# Refining a nanobody against FlgM

The target is the anti-sigma-28 factor FlgM C-terminal domain-containing protein from Pseudomonadota.

Target sequence: MAQQMGSGEIADLVHQMEQSEDDPRRCYALVKQRISEFRQSGYAIPDDLVRMERALMVECMQASQGR

Starting nanobody, numbered sequentially along the chain: QVQLQESGGGLVQPGGSLRLSCAASGSISSFYIMGWYRQDPGKGRELVALIFRNGTAIYAGSVKGRFTISRDNAKNTVYLEMSSLKPEDTAVYYCNARRVIGAGGAESFWGQGTQVTVSS

Folding the sequences together gives this model.
Amino acid sequence: MAQQMGSGEIADLVHQMEQSEDDPRRCYALVKQRISEFRQSGYAIPDDLVRMERALMVECMQASQGR
Amino acid sequence: QVQLQESGGGLVQPGGSLRLSCAASGSISSFYIMGWYRQDPGKGRELVALIFRNGTAIYAGSVKGRFTISRDNAKNTVYLEMSSLKPEDTAVYYCNARRVIGAGGAESFWGQGTQVTVSS
């Protein structure tokens, strides 16, 4: 059975987002790092992370376009 | 300046339901994340649910399957539908919203909180 991310992992990510007073780019990087860690370990990637990553990717593009 | 106002809290028996509302004084379409957090006295604030601008909803494991977050852009309001409530859900519930400001920064807003008490 793949090692599942517990509810504390999502809360930890959200806390990091709050602590950094995050624009979506930093939030996106945090989520991508977690996904990469699951992928490299061979564990199933939690669906919540995939959904967060998709939602944040659009926001990162919009933040960049504000130039 | 955006103001967030929570409502809908109260006293309810275990197994009961409540609907919390968070009304914003401006358009919520400018926020890339809105969410609900809760806090017991003497403890840190914990995530309950998030909703992204595109409608993606994320939940803390302790509330998955019992709570539903939703947004209504026309009313500039975010909701938390709570069912199968447990004494452990007793807390002050806060609405939070975040938006991008120029130069790659972000701005966060918090409401004043609404009390939810689940007790026999």

All structures and effects described here come from computation, not from experiment.

## CDR1 and the helical face

The first variant makes the swap Y32L in CDR1 of the binder, where the tyrosine lies against target residues P24, L56 and E59. It is a poorer predicted binder than the starting design. Leucine keeps the contacts with L56 and E59 but loses P24, and as the pose shifts, binder Y37 loses its hydrogen bond to target E18. The smaller side chain probably cannot span the surface that the ring covers.

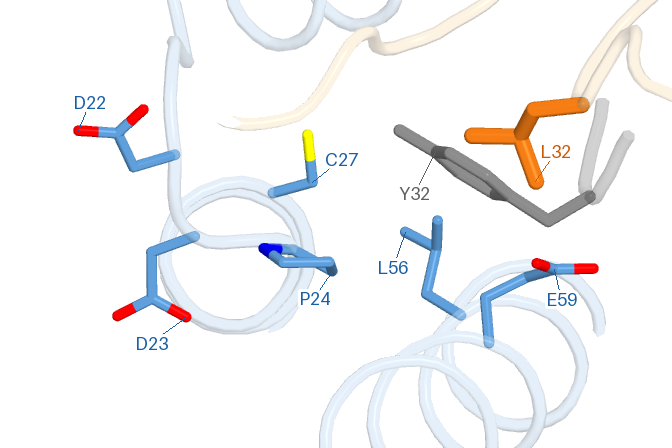
Y32L near target D22, P24, L56 and E59, with the old side chain in gray, the new one in orange and target residues in blue. Dashes in these pictures mark polar contacts in a single prediction; a bond that most other predictions lack is treated as absent in the text.

## CDR2, CDR3 and their neighbors

In CDR2, I58R replaces an isoleucine that rests on target D48, R51 and M52. This variant underperforms the starting design in silico by a wide margin. It yields no reliable model of the complex, so its contacts are unknown. Although arginine could in principle pair with target D48, it would also bring a positive charge beside R51 and the nonpolar M52, a likely mismatch.

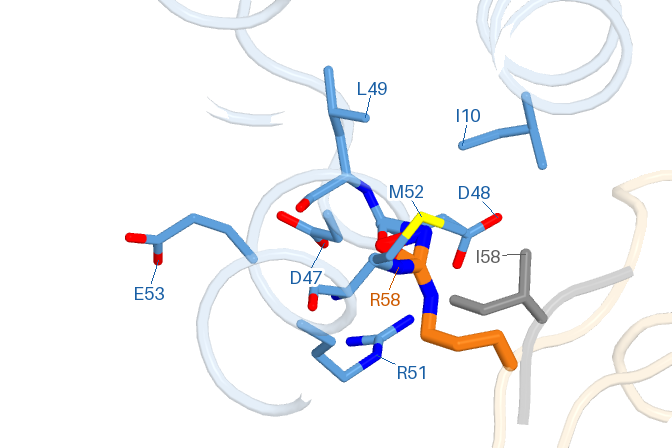
I58R with target I10, D48, R51 and M52.

The swap A106L enlarges a CDR3 alanine that only grazes target E21 and D22. The result is a poorer predicted binder, and the starting design remains the best design so far. The variant cannot be placed on the target with confidence. A bulky hydrophobic group may be hard to accommodate beside this acidic loop.

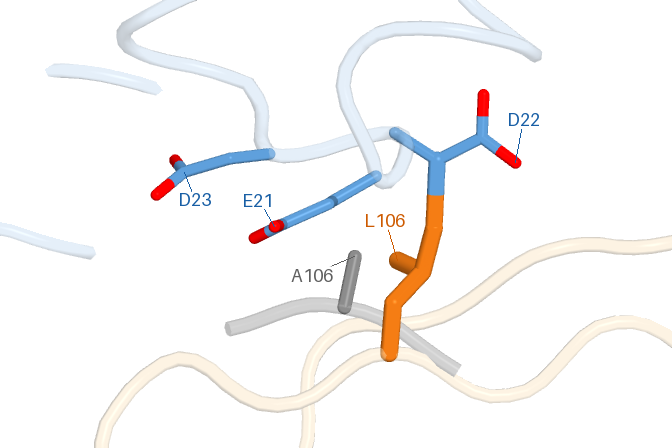
A106L beside target E21, D22 and D23.

Back in CDR2, I58F puts an aromatic ring where isoleucine meets target D48, R51 and M52. In silico it performs about as well as the starting design, and it is not kept. Phenylalanine holds those contacts and adds target I10, but binder Y32, N54 and R98 lose their packing with target L56, A55 and E18, respectively. The site seems to accept a larger hydrophobic residue, with the local gain perhaps offset elsewhere.

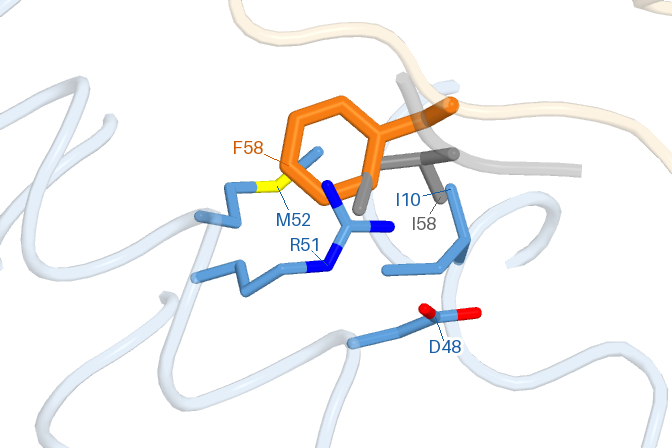
I58F among target I10, D48, R51 and M52.

The next variant combines L50I and Y59P in CDR2. Binder L50 sits against target V14, while Y59 makes only glancing contact with target D48. The pair outperforms the starting design in silico and becomes the best design so far. I50 lightly touches target V14 and M52, and P59 stays at the fringe of D48, so these contacts do not explain the gain. Proline and a β-branched residue might steady the backbone, but neither swap can be credited separately.

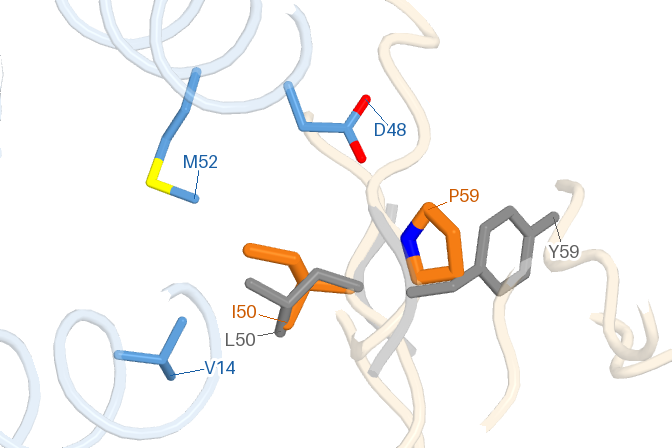
L50I and Y59P with target V14, D48 and M52.

## Side chains along the target helix

On this new background, Y32A and F52D remove aromatic rings from CDR1 and CDR2. Binder Y32 contacts target P24, L56 and E59 and now hydrogen-bonds to the backbone of D22, while binder F52 covers target M52, A55 and L56. The variant is a far poorer predicted binder, with no dependable pose. Alanine gives up most of the tyrosine's surface, and aspartate would set a charge against a hydrophobic patch. Either could account for the loss.

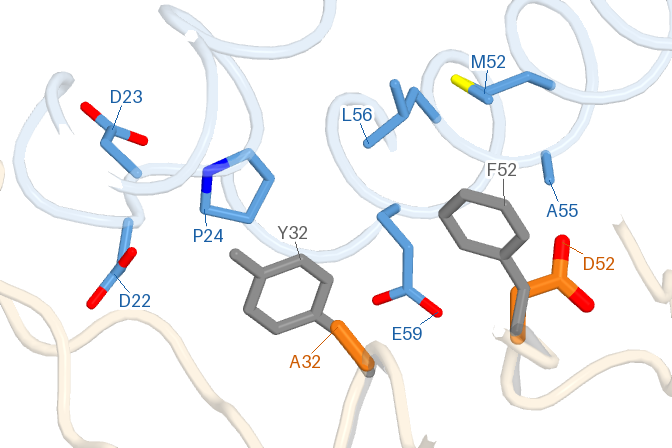
Y32A and F52D laid onto the earlier design's pose, with target P24, M52, A55, L56 and E59.

R53T and N54Y alter adjacent CDR2 positions. Binder R53 lies along target E59 and forms a salt bridge with it, whereas N54 just brushes target A55. Together the swaps greatly underperform the best design so far in silico. The nanobody adopts a different pose, in which both new residues make backbone hydrogen bonds to target D48 and Y54 leans on target D48 and R51. Losing the salt bridge may release the original arrangement, though the added ring could also displace it.

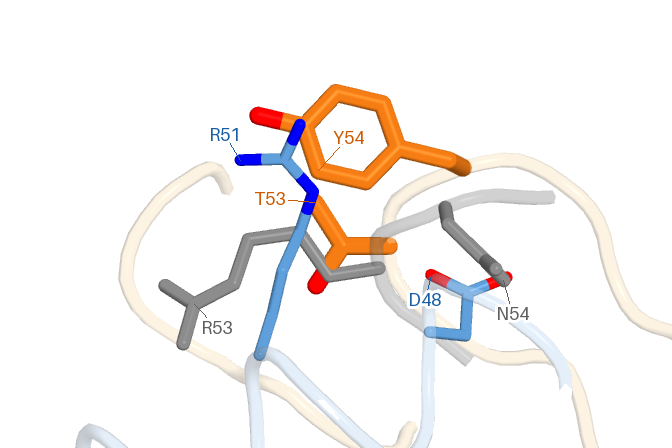
R53T and N54Y near target D48 and R51, with the old binder laid onto the new pose.

Another variant pairs T56W in CDR2 with A106H in CDR3. In the best design so far, the threonine contacts target R51 and A55, and the alanine is tucked against target D22. This combination is a much poorer predicted binder. No trustworthy pose emerges. Both swaps put rings where small residues sit close to the target, so crowding at either site is plausible.

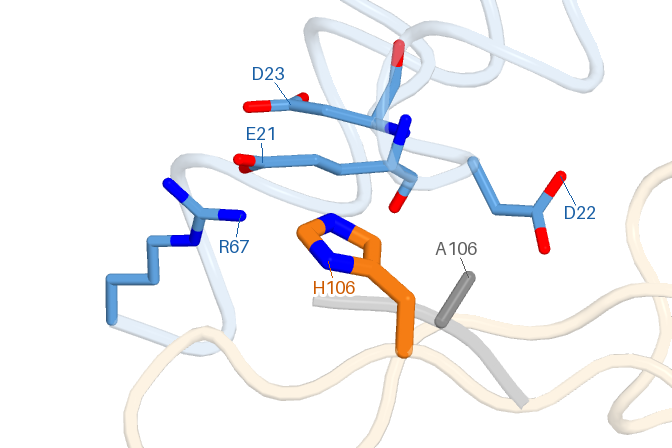
A106H with target E21, D22, D23 and R67.

R53L changes only the binder arginine that pairs with target E59. In silico, the variant underperforms heavily. Leucine cannot form the salt bridge and scarcely reaches E59. Because this swap comes alone, it suggests that the long, positively charged side chain is an important anchor.

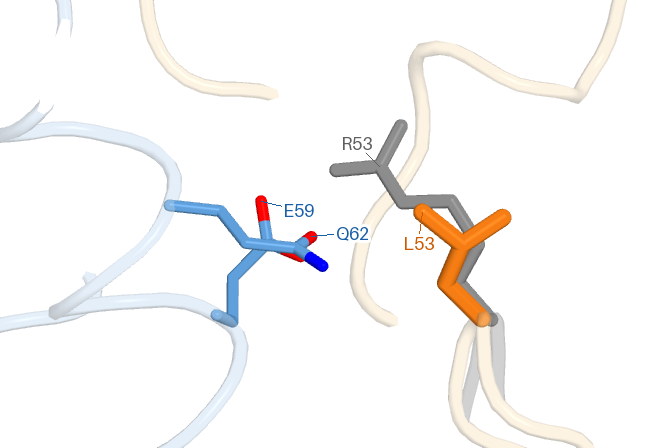
R53L beside target E59 and Q62.

## CDR3 and the acidic loop

G104K adds a side chain to a CDR3 glycine in faint contact with target E21, D23 and R25. The variant is a better predicted binder, and the swap is carried forward with L50I and Y59P. The lysine itself only skims target E21. Elsewhere, binder Y32 trades target P24 for M17 and moves its hydrogen bond from the backbone of D22 to the side chain, while binder Y37 loses its packing with target E18. No new salt bridge at K104 explains the gain, but a general attraction to the acidic loop may contribute.

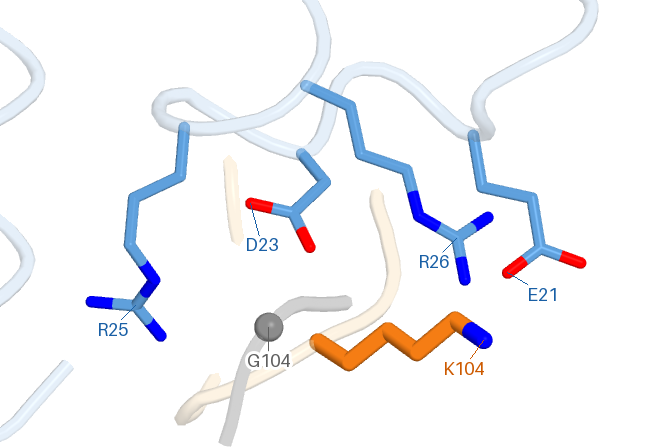
G104K near target E21, D23, R25 and R26.

Next door in the binder, A103Y replaces an alanine with no consistent target contact. The variant is neither a better nor a poorer predicted binder to any clear degree, so alanine stays. Tyrosine also finds no lasting partner, although binder V100 gains contact with target D22. The position probably lies outside the working interface.

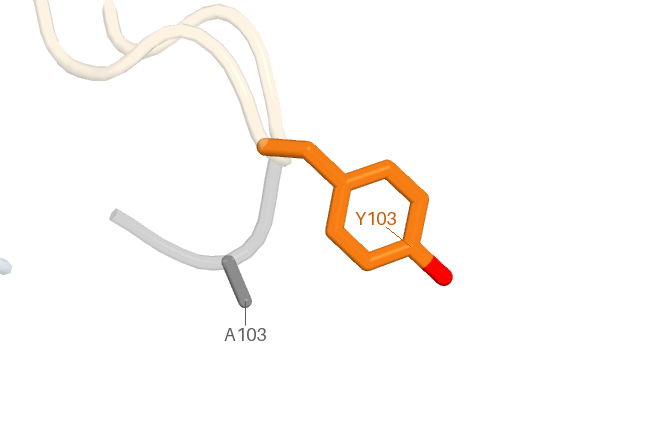
A103Y with the old binder laid onto the new pose and no target residue close enough to draw.

The swap R98K changes a CDR3 arginine that both touches and forms salt bridges with target E18 and D22. It outperforms the best design so far in silico and is retained. Lysine preserves the salt bridges and still lies against D22. Binder Y37 regains its packing with target E18, and binder Y32 returns to target P24 and the D22 backbone, giving up M17 and the D22 side chain. Binder I50 loses its packing with target V14. The slimmer lysine may supply the same charge while leaving its neighbors more room to settle.

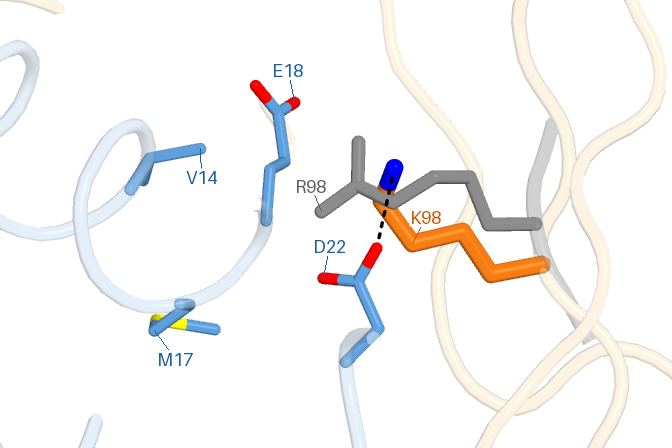
R98K with target V14, M17, E18 and D22.

A106L now appears on the background containing K98 and K104. Here the binder's alanine nestles against target D22 and shares a main-chain hydrogen bond with target E21. The variant is a far poorer predicted binder. Leucine contacts E21 and D22, but the hydrogen bond disappears, as do the contacts of binder L47 with target I10 and binder T56 with target A55. A small residue probably lets the backbones approach closely, which also fits the earlier result for this swap.

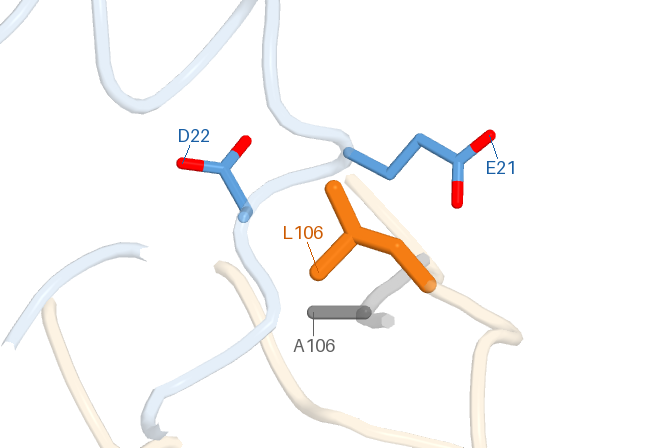
A106L against target E21 and D22.

## Across the helix and the loop

F52N in CDR2 comes together with S108E in CDR3. The phenylalanine covers target M52, A55 and L56, and the serine lies at the edge of target D22. This variant underperforms severely in silico, and its position on the target is unresolved. Asparagine would leave the hydrophobic patch poorly covered, and glutamate could be repelled by D22. The effects cannot be separated here.

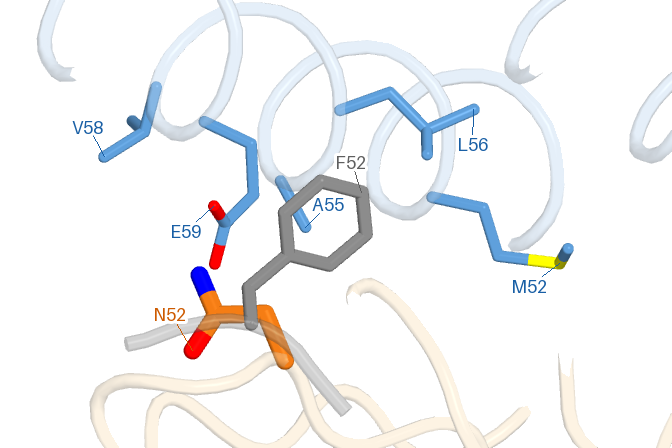
F52N facing target M52, A55, L56 and E59.

R53F and A106V replace, respectively, the binder arginine paired with target E59 and the alanine beside target E21 and D22. A much poorer predicted binder results, without a credible docked model. Phenylalanine cannot make a salt bridge, and valine adds bulk close to the backbone. Both explanations agree with the single swaps at these positions, although their shares are unknown.

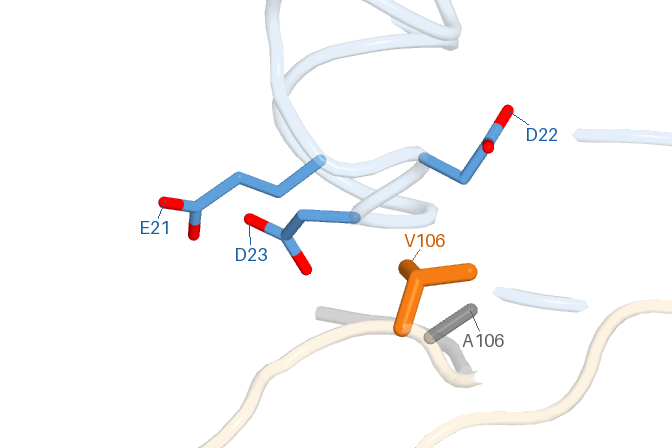
A106V laid onto the earlier design's pose, near target E21, D22 and D23.

Y32R in CDR1 is combined with A57V in CDR2. The tyrosine contacts target P24 and E59 and hydrogen-bonds to the D22 backbone, while the alanine's backbone bonds to target R51. Against the best design so far, the pair underperforms sharply in silico. V57 keeps its backbone bond, and R32 gains a salt bridge to target E59 and a hydrogen bond to Q62 but leaves D22 and P24. The pose shifts: binder K98 gains packing with target V14 and E18, while binder Y37 loses E18 and binder L47 loses V14. The new polar bonds may come at the expense of the wider fit, though valine could also contribute.

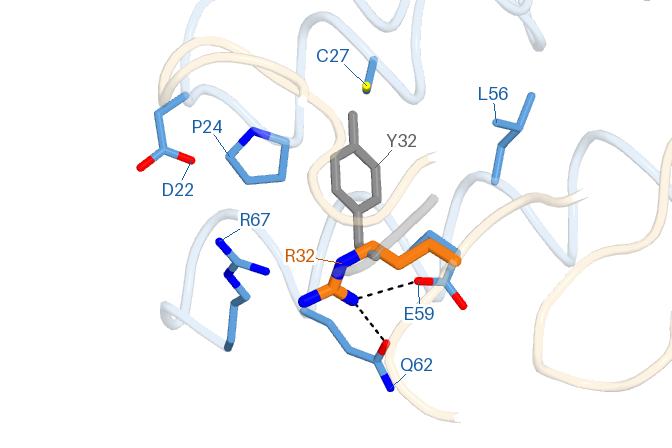
Y32R with target D22, P24, L56, E59 and Q62.

## The whole interface

The best design overall carries L50I, Y59P, R98K and G104K. It is a far better predicted binder than the starting nanobody, and its interface is modelled with moderate confidence.

Final sequence: QVQLQESGGGLVQPGGSLRLSCAASGSISSFYIMGWYRQDPGKGRELVAIIFRNGTAIPAGSVKGRFTISRDNAKNTVYLEMSSLKPEDTAVYYCNAKRVIGAKGAESFWGQGTQVTVSS

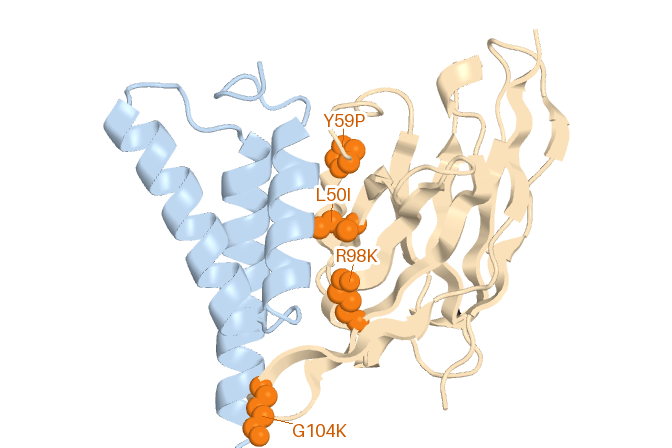
The final complex, with the target in pale blue, the binder in pale orange and side chains that differ from the start as orange spheres.

Along the target helix spanning D48 to Q62, the predictions favor a hydrophobic center flanked by charge pairs. Binder F52 covers target M52, A55 and L56, and binder position 58 accepts isoleucine or phenylalanine. On either side, binder R53 pairs with target E59, and binder K64 with target D48. In the binder's framework, L47 meets target I10, A11 and V14, and Y37 bonds to target E18, although no variant tests these framework residues or K64.

Around the target's acidic loop, the predictions favor lysine at binder positions 98 and 104, a small alanine at 106, and a tyrosine at 32 that reaches from target D22 and P24 to E59. Binder I50 and P59 are favored as a pair, despite little direct contact.

The predictions disfavor removing the charge at binder position 53, placing arginine at 58, enlarging 106 or giving up the ring at 32. Polar residues at 52 also look unfavorable, though that evidence comes only from paired swaps.